# Reshaping a nanobody's interface with PaaJ

The starting design was a 124-residue nanobody against the bacterial phenylacetate-CoA oxygenase subunit PaaJ.

Target sequence: MQNGSVDQVWDILNQVPDPEIPVISIVELGVVRDVKFINDCCIISITPTYSGCPAIKTFEDDIKTSLIKNKITNFKINKVYAPAWTTDWMNKETKEKLKNYGISPPSKQVVCPQCNSKNTNMISEFGATACKSMHKCLDCLEPFEHFKCI

Starting nanobody: QVQLQESGGGLVQAGDSLRLSCAASGRISSNLYMGWFRQAPGKEREFVAGIRWYNGNTHYADFVKGRFTISRDNVKNTVYLQMNSLKPEDTAVYYCAAKESSLGYLDPEEYAYWGQGTQVTVSS

A model of the two together, with the target as the first chain:
């Protein structure tokens, strides 16, 4: 029988990367909403980043794998949908990680992550996922994805 | 068991800034969520801002958007509410509150621990 603490579980979850943007964790993204223990069962609440997000299954699978690797086997993963996830839940440090990875972080003004130019055009409303759009910097000519404000 | 003590309230003029502090003591876990509420005379307590202890994720009420900033100091176990561009409408008793979950953070009835409150008065 293995046990853990809330603190240990938060640390474990903070090592689980976002499957699309591996430089940030699911905790930094704001997907992990709650961690608690009820009768020695660890209850983890997560939220999708948008309706119908296919990554929610991957979040669940990655969480399960990480918990089991860390000897936490008595757990349940709940999905919560209210309040809806928002990019406002990412802090400044997390947004800097996005920029350094080459993704324009959520903001009202789209900024090129390579040269900080505001002179950009949208190429596509959708990038690799519905959460992102594709842009081109008109100053440095580099294409990039922008994480849309939600 | 978490105990909360607010400080930093006072009388200021419209347009001034004020920083409130909430010192937490007792058992502080990563799951702790700390929030500021305010209550003007004759009104219900309303959520102002909150912060998750583990990673500093923050939430703000719409009426304080861009004027107030919540932050924390893990070494001092203290949460701060920086209030800028204060208006007479911000006059209230400000309460620090805490709970062991960020779910339901808008609802004061979900918070288990409360400070005694600190008065903020903004004159015109």
């Amino acid at each position: 029988m293995q046990n853990g603490s809330v603190d240990q579980v938060w640390d474990i979850l903070n090592q689980v990367p976002d499957p699309e943007i591996p430089v940030i964790s699911i905790v930094e993204l704001g997907v992990v909403r709650d961690v608690k223990f009820i009768n020695d069962c660890c209850i983890i609440s997560i939220t999708p980043t948008y309706s119908g997000c296919p990554a929610i299954k991957t979040f669940e699978d990655d969480i399960k794998t990480s918990l089991i690797k860390n000897k936490i086997t008595n757990f349940k993963i709940n999905k919560v949908y209210a309040p809806a996830w928002t990019t406002d839940w990412m802090n400044k440090e997390t947004k800097e990680k996005l920029k350094n990875y080459g993704i324009s972080p959520p903001s009202k003004q789209v900024v090129c992550p390579q040269c900080n130019s505001k002179n950009t055009n949208m190429i596509s409303e959708f990038g690799a996922t519905a959460c992102k759009s594709m842009h081109k910097c008109l100053d440095c000519l580099e294409p990039f994805e922008h994480f849309k404000c939600i | 068991q978490v105990q909360l003590q607010e400080s930093g309230g006072g009388l200021v003029q419209a347009g001034d800034s004020l920083r409130l502090s909430c010192a937490a003591s007792g058992r502080i876990s990563s799951n702790l969520y700390m929030g500021w509420f305010r209550q003007a005379p004759g009104k219900e307590r309303e959520f102002v801002a909150g912060i998750r202890w583990y990673n500093g994720n923050t939430h703000y009420a719409d009426f304080v958007k861009g004027r107030f900033t919540i932050s924390r100091d893990n070494v001092k176990n203290t949460v701060y509410l920086q209030m800028n561009s204060l208006k007479p409408e911000d006059t209230a008793v400000y309460y620090c509150a805490a709970k062991e979950s960020s779910l339901g953070y808008l609802d004061p009835e979900e918070y288990a621990y409360w400070g005694q409150g600190t008065q903020v008065t903004v004159s015109s």

Its CDR1 and CDR2 loops lay against the target helix carrying Asp7, Trp10 and Asp11, with CDR2 reaching on to Val27 and Trp89. CDR3 covered the target's strand residues Arg33, Asp34 and Val80.

All structures and binding effects here were computed, not measured. Numbering runs sequentially along each chain, without an antibody scheme. Swapped residues always belong to the binder, and the partners they touch to the target.

## CDR1 and CDR2 on the helices

The first mutant was Asn31Tyr. Asn31 had rested on Val6 and hydrogen-bonded to Trp10 and the Val35 backbone. Predicted affinity decreased relative to the starting design. No reliable pose emerged; a bulky ring probably could not reproduce the small amide's bonds.

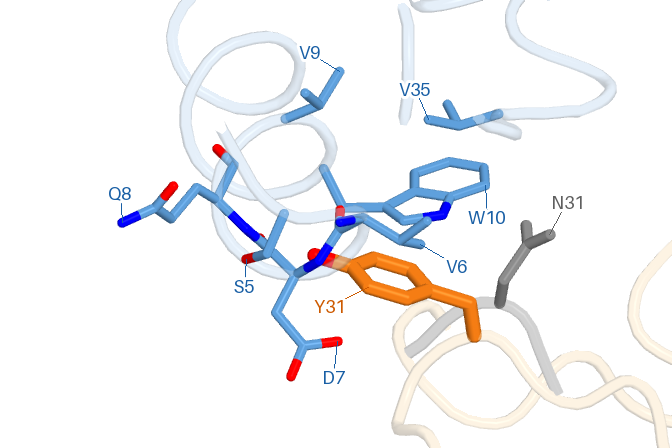
Asn31Tyr overlaid on the earlier pose near target Val6, Trp10 and Val35, with the old side chain gray, the new one orange and target residues blue. Only one of the repeated predictions is pictured each time, with dashes for its possible hydrogen bonds; the text counts only contacts that most of the models share.

Ser30Leu/Tyr54Phe removed two hydroxyls. Ser30 had hydrogen-bonded to Asp7, while Tyr54 lay on Trp10, Asn14 and Val27 and bonded to Asp11 and the Trp10 backbone. This mutant was predicted to bind worse. Its placement was uncertain, and either lost hydroxyl could have been responsible.

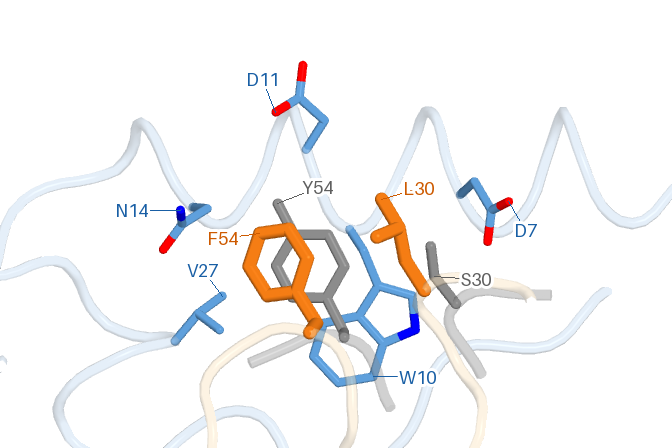
Ser30Leu/Tyr54Phe near target Asp7, Trp10 and Asp11.

In Asn55Val/Asp107Asn, the original Asn55 had bonded to the Val27 backbone, and Asp107 had no lasting contact. With both swaps in place, modelled binding was stronger, making this the running best. Val55 packed against Val27 and Glu28 and kept its backbone bond to Asn91. Binder Asn57 gained a bond to the Glu28 backbone, while Tyr54 lost its bond to Trp10. Nonpolar packing may have helped, though Asn107, still out of contact, could have contributed.

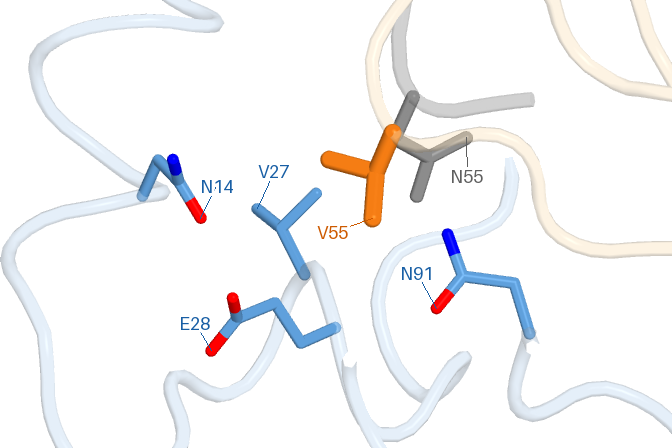
Asn55Val beside target Val27, Glu28 and Asn91.

Arg52Pro/Tyr54Trp/Gly56Ser altered Arg52, which lay on Trp10 and bonded to the Val32 backbone, Tyr54 on the helix, and Gly56, which grazed Asn91. Applied to the running best, these swaps were predicted to disfavor binding strongly. The model could not place the mutant with confidence. Proline, a larger ring or the loss of glycine might each have distorted CDR2.

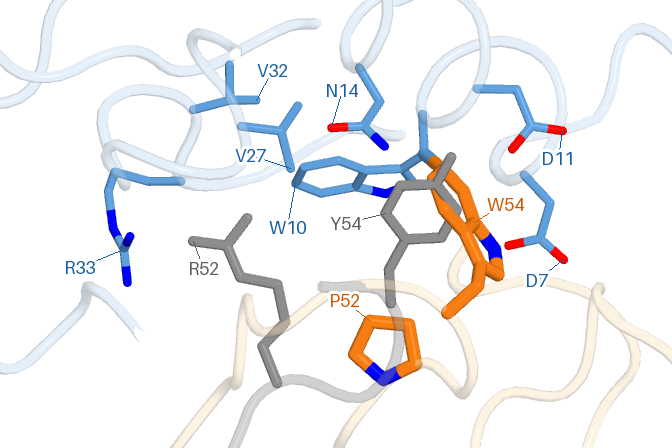
Arg52Pro/Tyr54Trp near target Trp10, Asp11 and Val32.

## CDR3 on the strands, with neighboring CDR2

Tyr54Ser/Leu103Ile changed the ring on the helix and a leucine resting on Arg33 and Asp34. Computed affinity fell far below the running best. There was no dependable pose. Losing the ring seemed the likelier cause, since isoleucine closely resembles leucine.

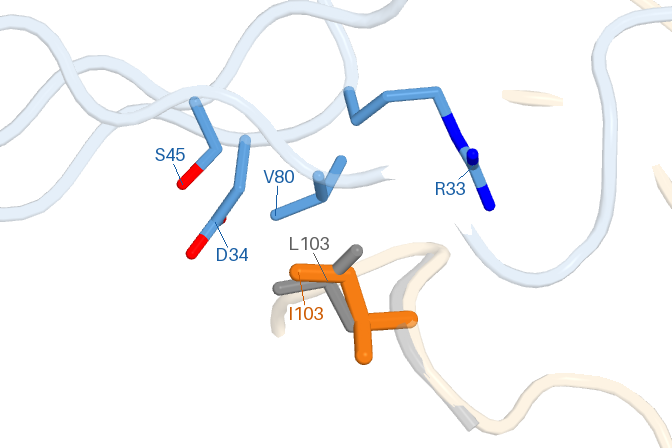
Leu103Ile beside target Arg33, Asp34 and Val80.

Glu100Ser replaced a residue that only brushed Asp34. The mutant was expected to bind much worse. It had no convincing pose, and so faint a contact does not explain the loss; Glu100 may have supported the loop's shape.

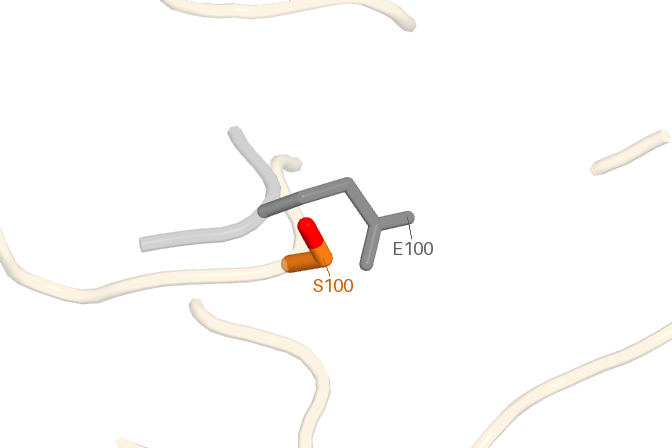
Glu100Ser, with no target residue close enough to draw.

Arg52Val/Leu103Val shortened the side chains lying on Trp10 and on Arg33 and Asp34, respectively. Predicted binding was stronger than for the running best, and both swaps were kept. Val52 made no steady contact, while Val103 packed on Arg33 and Val80. Binder Asn57 gained packing on Trp89 and a bond to the Asn91 backbone, and Ser101 settled against Asp34, although His59 lost a bond to Trp89. Removing a positive charge near the target's Arg33 may have helped, but neither swap was tested alone.

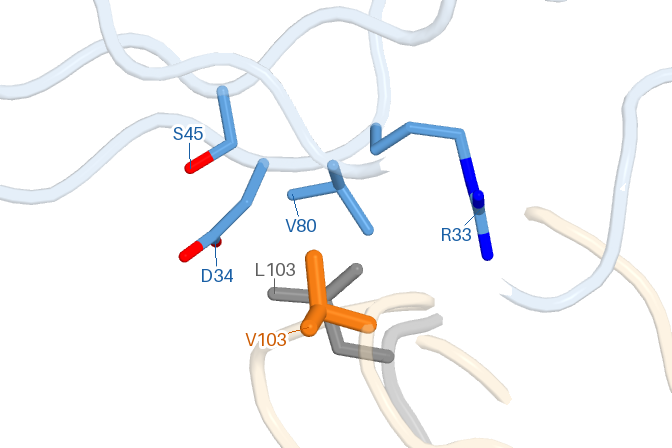
Leu103Val beside target Arg33 and Val80.

Next came Asn57Thr/Thr58Asp/Val103Met. Asn57 had bonded to the Glu28 and Asn91 backbones, Thr58 had skimmed Asp88 and Trp89, and Val103 had touched Arg33 and Val80. The combination heavily disfavored binding in the model. With the pose unresolved, possible causes included lost amide bonds, repulsion from the target's Asp88 and methionine's length.

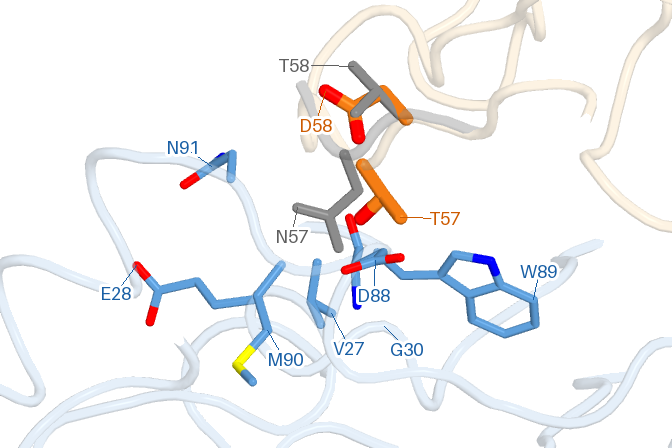
Asn57Thr/Thr58Asp overlaid on the earlier pose near target Glu28, Asp88 and Trp89.

Ser101Asn/Ser102Phe/Tyr105Glu replaced serines that hydrogen-bonded to Asp34 and Arg33, respectively, and a ring packed on Pro83. Predicted affinity dropped sharply. No trustworthy pose was found. Larger side chains may have crowded the strand, and glutamate is a poor partner for proline's nonpolar ring.

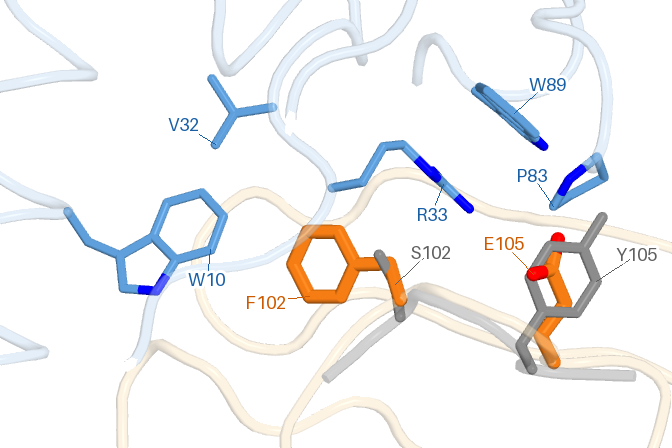
Ser102Phe/Tyr105Glu near target Arg33 and Pro83.

## Polar contacts across the three loops

Ser30Val/Asn31Asp altered CDR1's hydrogen bonds to Asp7, Trp10 and Val35. This mutant was predicted to bind far worse. Its position was uncertain. Valine lacks a hydroxyl, and aspartate gives up the amide's hydrogen-bond donor while bringing negative charge to an acidic patch.

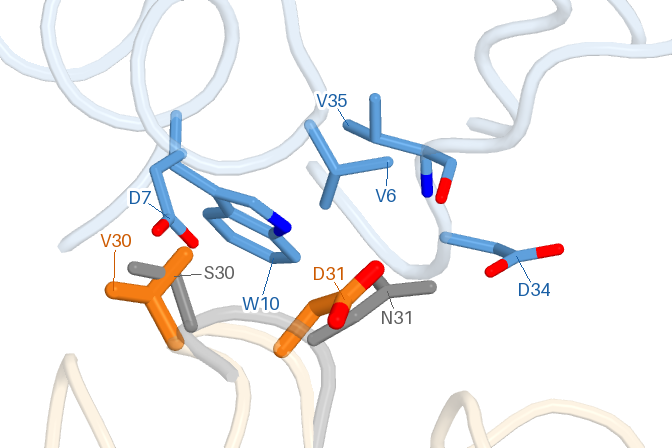
Ser30Val/Asn31Asp overlaid on the earlier pose near target Asp7, Trp10 and Val35.

Tyr54Lys/Tyr105Trp exchanged the rings on Trp10 and Pro83. With these in place, computed binding was much weaker than for the running best. No clear pose formed. Lysine might pair with the target's Asp11, but probably could not replace a flat packing surface; tryptophan's share of the loss was unknown.

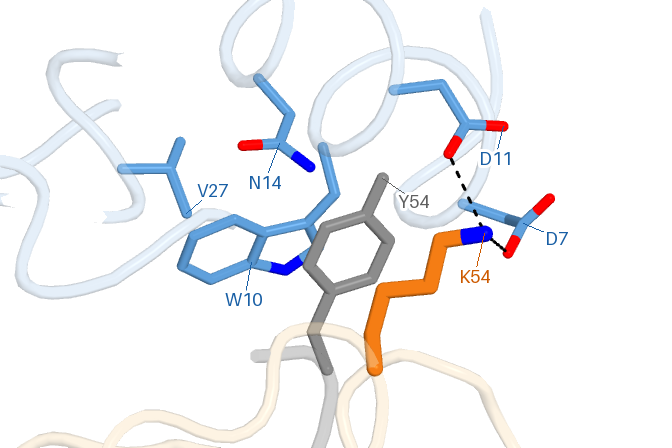
Tyr54Lys near target Trp10, Asp11 and Val27.

Asn57Arg/Ser101Arg lengthened residues that had bonded to the Glu28 and Asn91 backbones and to Asp34, respectively. The pair was predicted to disfavor binding severely. The mutant could not be placed reliably. Despite nearby acidic residues, arginine may have been too large at either site.

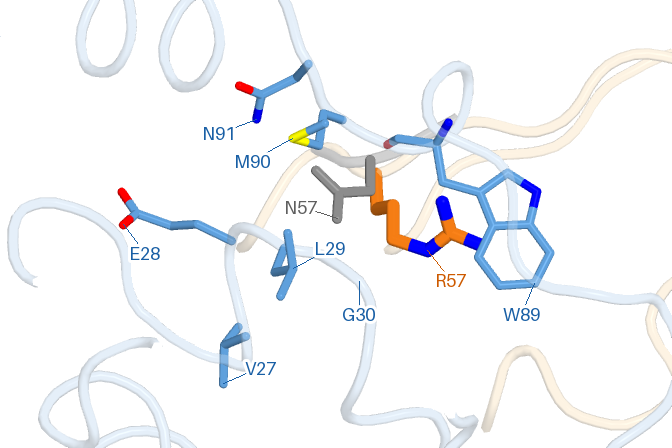
Asn57Arg overlaid on the earlier pose near target Glu28, Trp89 and Asn91.

Ser102Gly removed a side chain from a residue that bonded to Arg33 through both hydroxyl and backbone. Modelled affinity decreased steeply, and the pose became uncertain. This lone swap suggested that the backbone was not enough without serine's hydroxyl or its restraint on the loop.

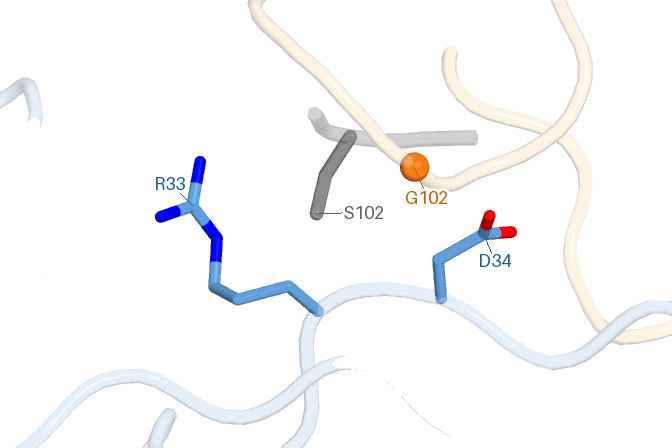
Ser102Gly overlaid on the earlier pose beside target Arg33 and Asp34.

Ser30Pro/Tyr105Phe changed the serine bonded to Asp7 and the ring on Pro83. The mutant was expected to bind far worse. No credible pose appeared. Proline has neither a hydroxyl nor a backbone NH to donate, making it the likelier culprit.

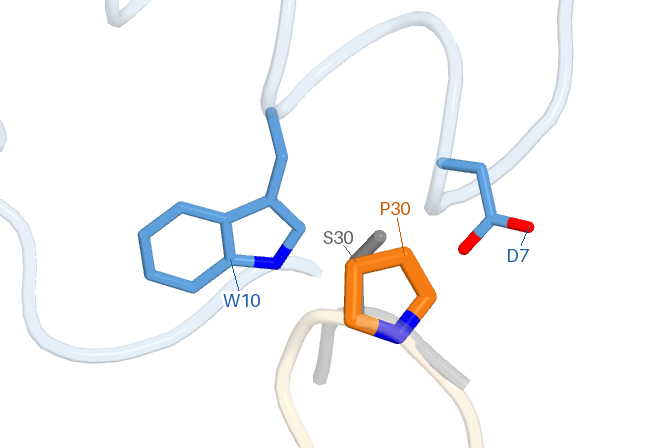
Ser30Pro overlaid on the earlier pose beside target Asp7 and Trp10.

## Along the Arg33 strand and the Trp10 helix

Ser101Gly removed a side chain that packed against and hydrogen-bonded to Asp34. With glycine in place, predicted binding was stronger, and the swap joined the running best. Gly101 only grazed Arg33 and Asp34, so contacts did not explain the gain. Extra room or backbone freedom may have helped, consistent with the losses in mutants carrying asparagine or arginine here.

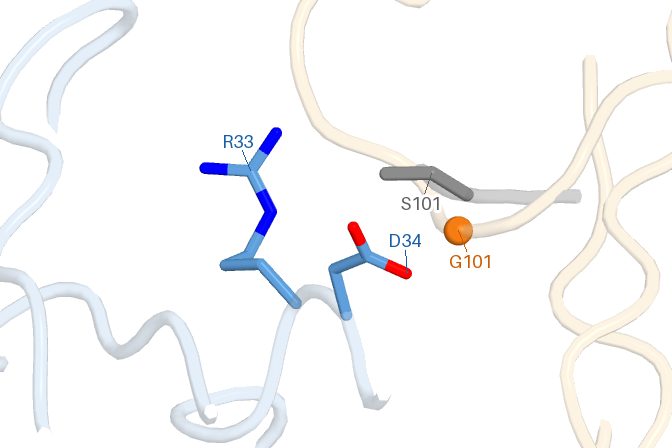
Ser101Gly beside target Arg33 and Asp34.

In Tyr33Phe/Thr58Gln/Val103Ile, the binder's Tyr33 had no stable contact, Thr58 shared a backbone bond with Trp89, and Val103 touched Arg33 and Val80. Applied to the running best, the set favored binding in the model and was carried forward. Phe33 stayed out of contact, Gln58 kept the backbone bond, and Ile103 added packing on Asp34. Binder Asn57 traded a bond to Val27's backbone for one to Trp89's. Fuller packing may have helped, though no swap was isolated. Isoleucine's success here also pointed to Tyr54Ser as the cause of the earlier loss.

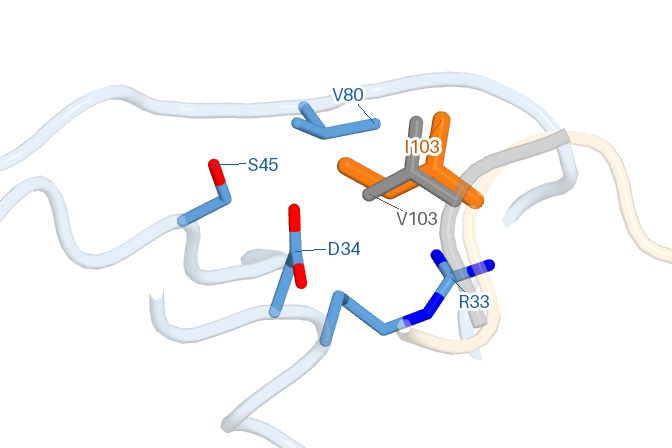
Val103Ile beside target Arg33, Asp34 and Val80.

Tyr54Phe/Tyr105Asp removed the hydroxyl bonded to Asp11 and the ring on Pro83. Predicted affinity fell far below the running best. No pose was dependable, and losing either the bond or the packing could have been the reason.

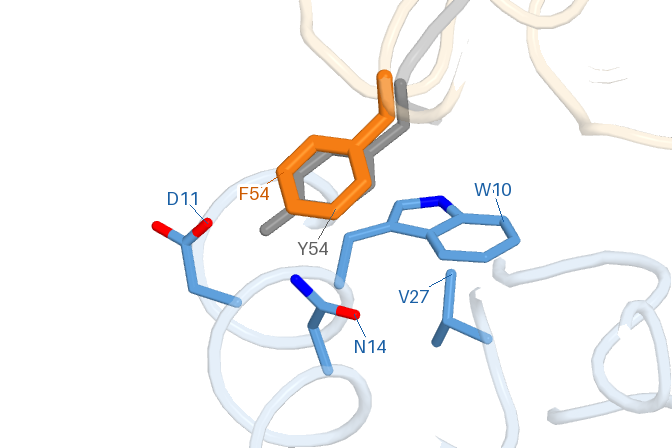
Tyr54Phe near target Trp10, Asp11 and Val27.

Ser30Trp/Ser102Ala replaced the serines bonded to Asp7 and Arg33. This mutant was predicted to bind much worse. Trp30 packed on Asp7, Trp10 and Asp11, and Ala102 on Arg33, but each kept only backbone hydrogen bonding. Other contacts shifted, with binder Asn57 losing its bonds to Glu28 and Trp89 and gaining one to Val27. Added packing apparently could not make up for the lost polar contacts.

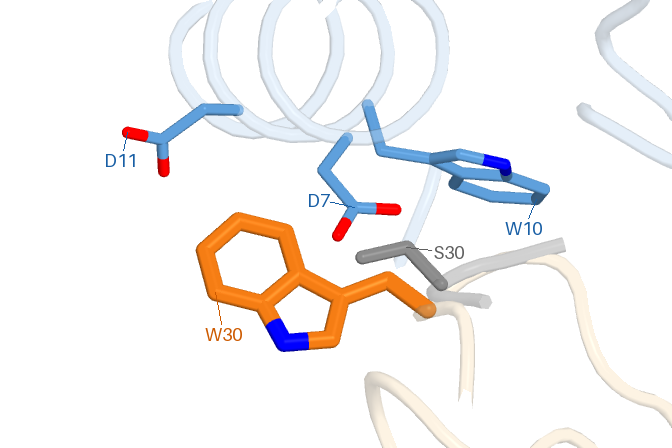
Ser30Trp beside target Asp7, Trp10 and Asp11.

## The whole interface

The best design overall carried Tyr33Phe/Arg52Val/Asn55Val/Thr58Gln/Ser101Gly/Leu103Ile/Asp107Asn. It was predicted to bind far better than the start, in a confidently modelled pose that included a salt bridge from framework Lys65 to the target's Asp88.

Final nanobody: QVQLQESGGGLVQAGDSLRLSCAASGRISSNLFMGWFRQAPGKEREFVAGIVWYVGNQHYADFVKGRFTISRDNVKNTVYLQMNSLKPEDTAVYYCAAKEGSIGYLNPEEYAYWGQGTQVTVSS

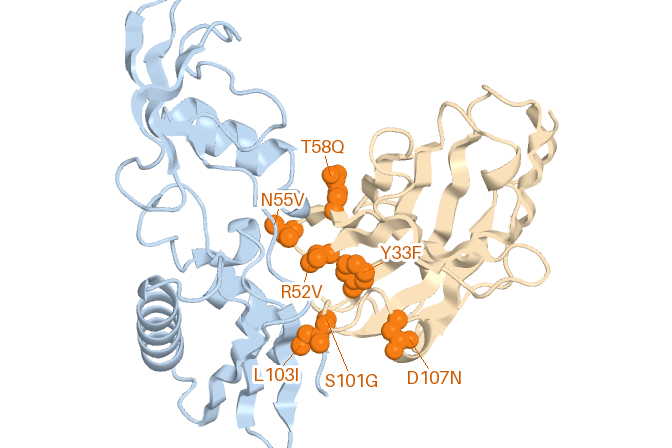
The final complex, with the target pale blue, the binder pale orange and side chains that differ from the start as orange spheres.

For this target, the predictions favored small polar binder residues at the hydrogen-bonding sites: Ser30 at Asp7, Asn31 at Trp10 and Val35, Asn57 at the Glu28 and Trp89 backbones, and Ser102 at Arg33. They favored tyrosine at binder position 54, covering Trp10 and bonding to Asp11, and at 105, against Pro83. Branched nonpolar side chains suited position 55, on Val27, and 103, on Arg33 and Val80, while glycine suited 101.

The predictions argued against bulk at the small polar sites, charges in place of the rings, and removing Glu100 or the Ser102 side chain. Only the swaps at 31, 100, 101 and 102 were tested singly, so the other preferences remain more tentative.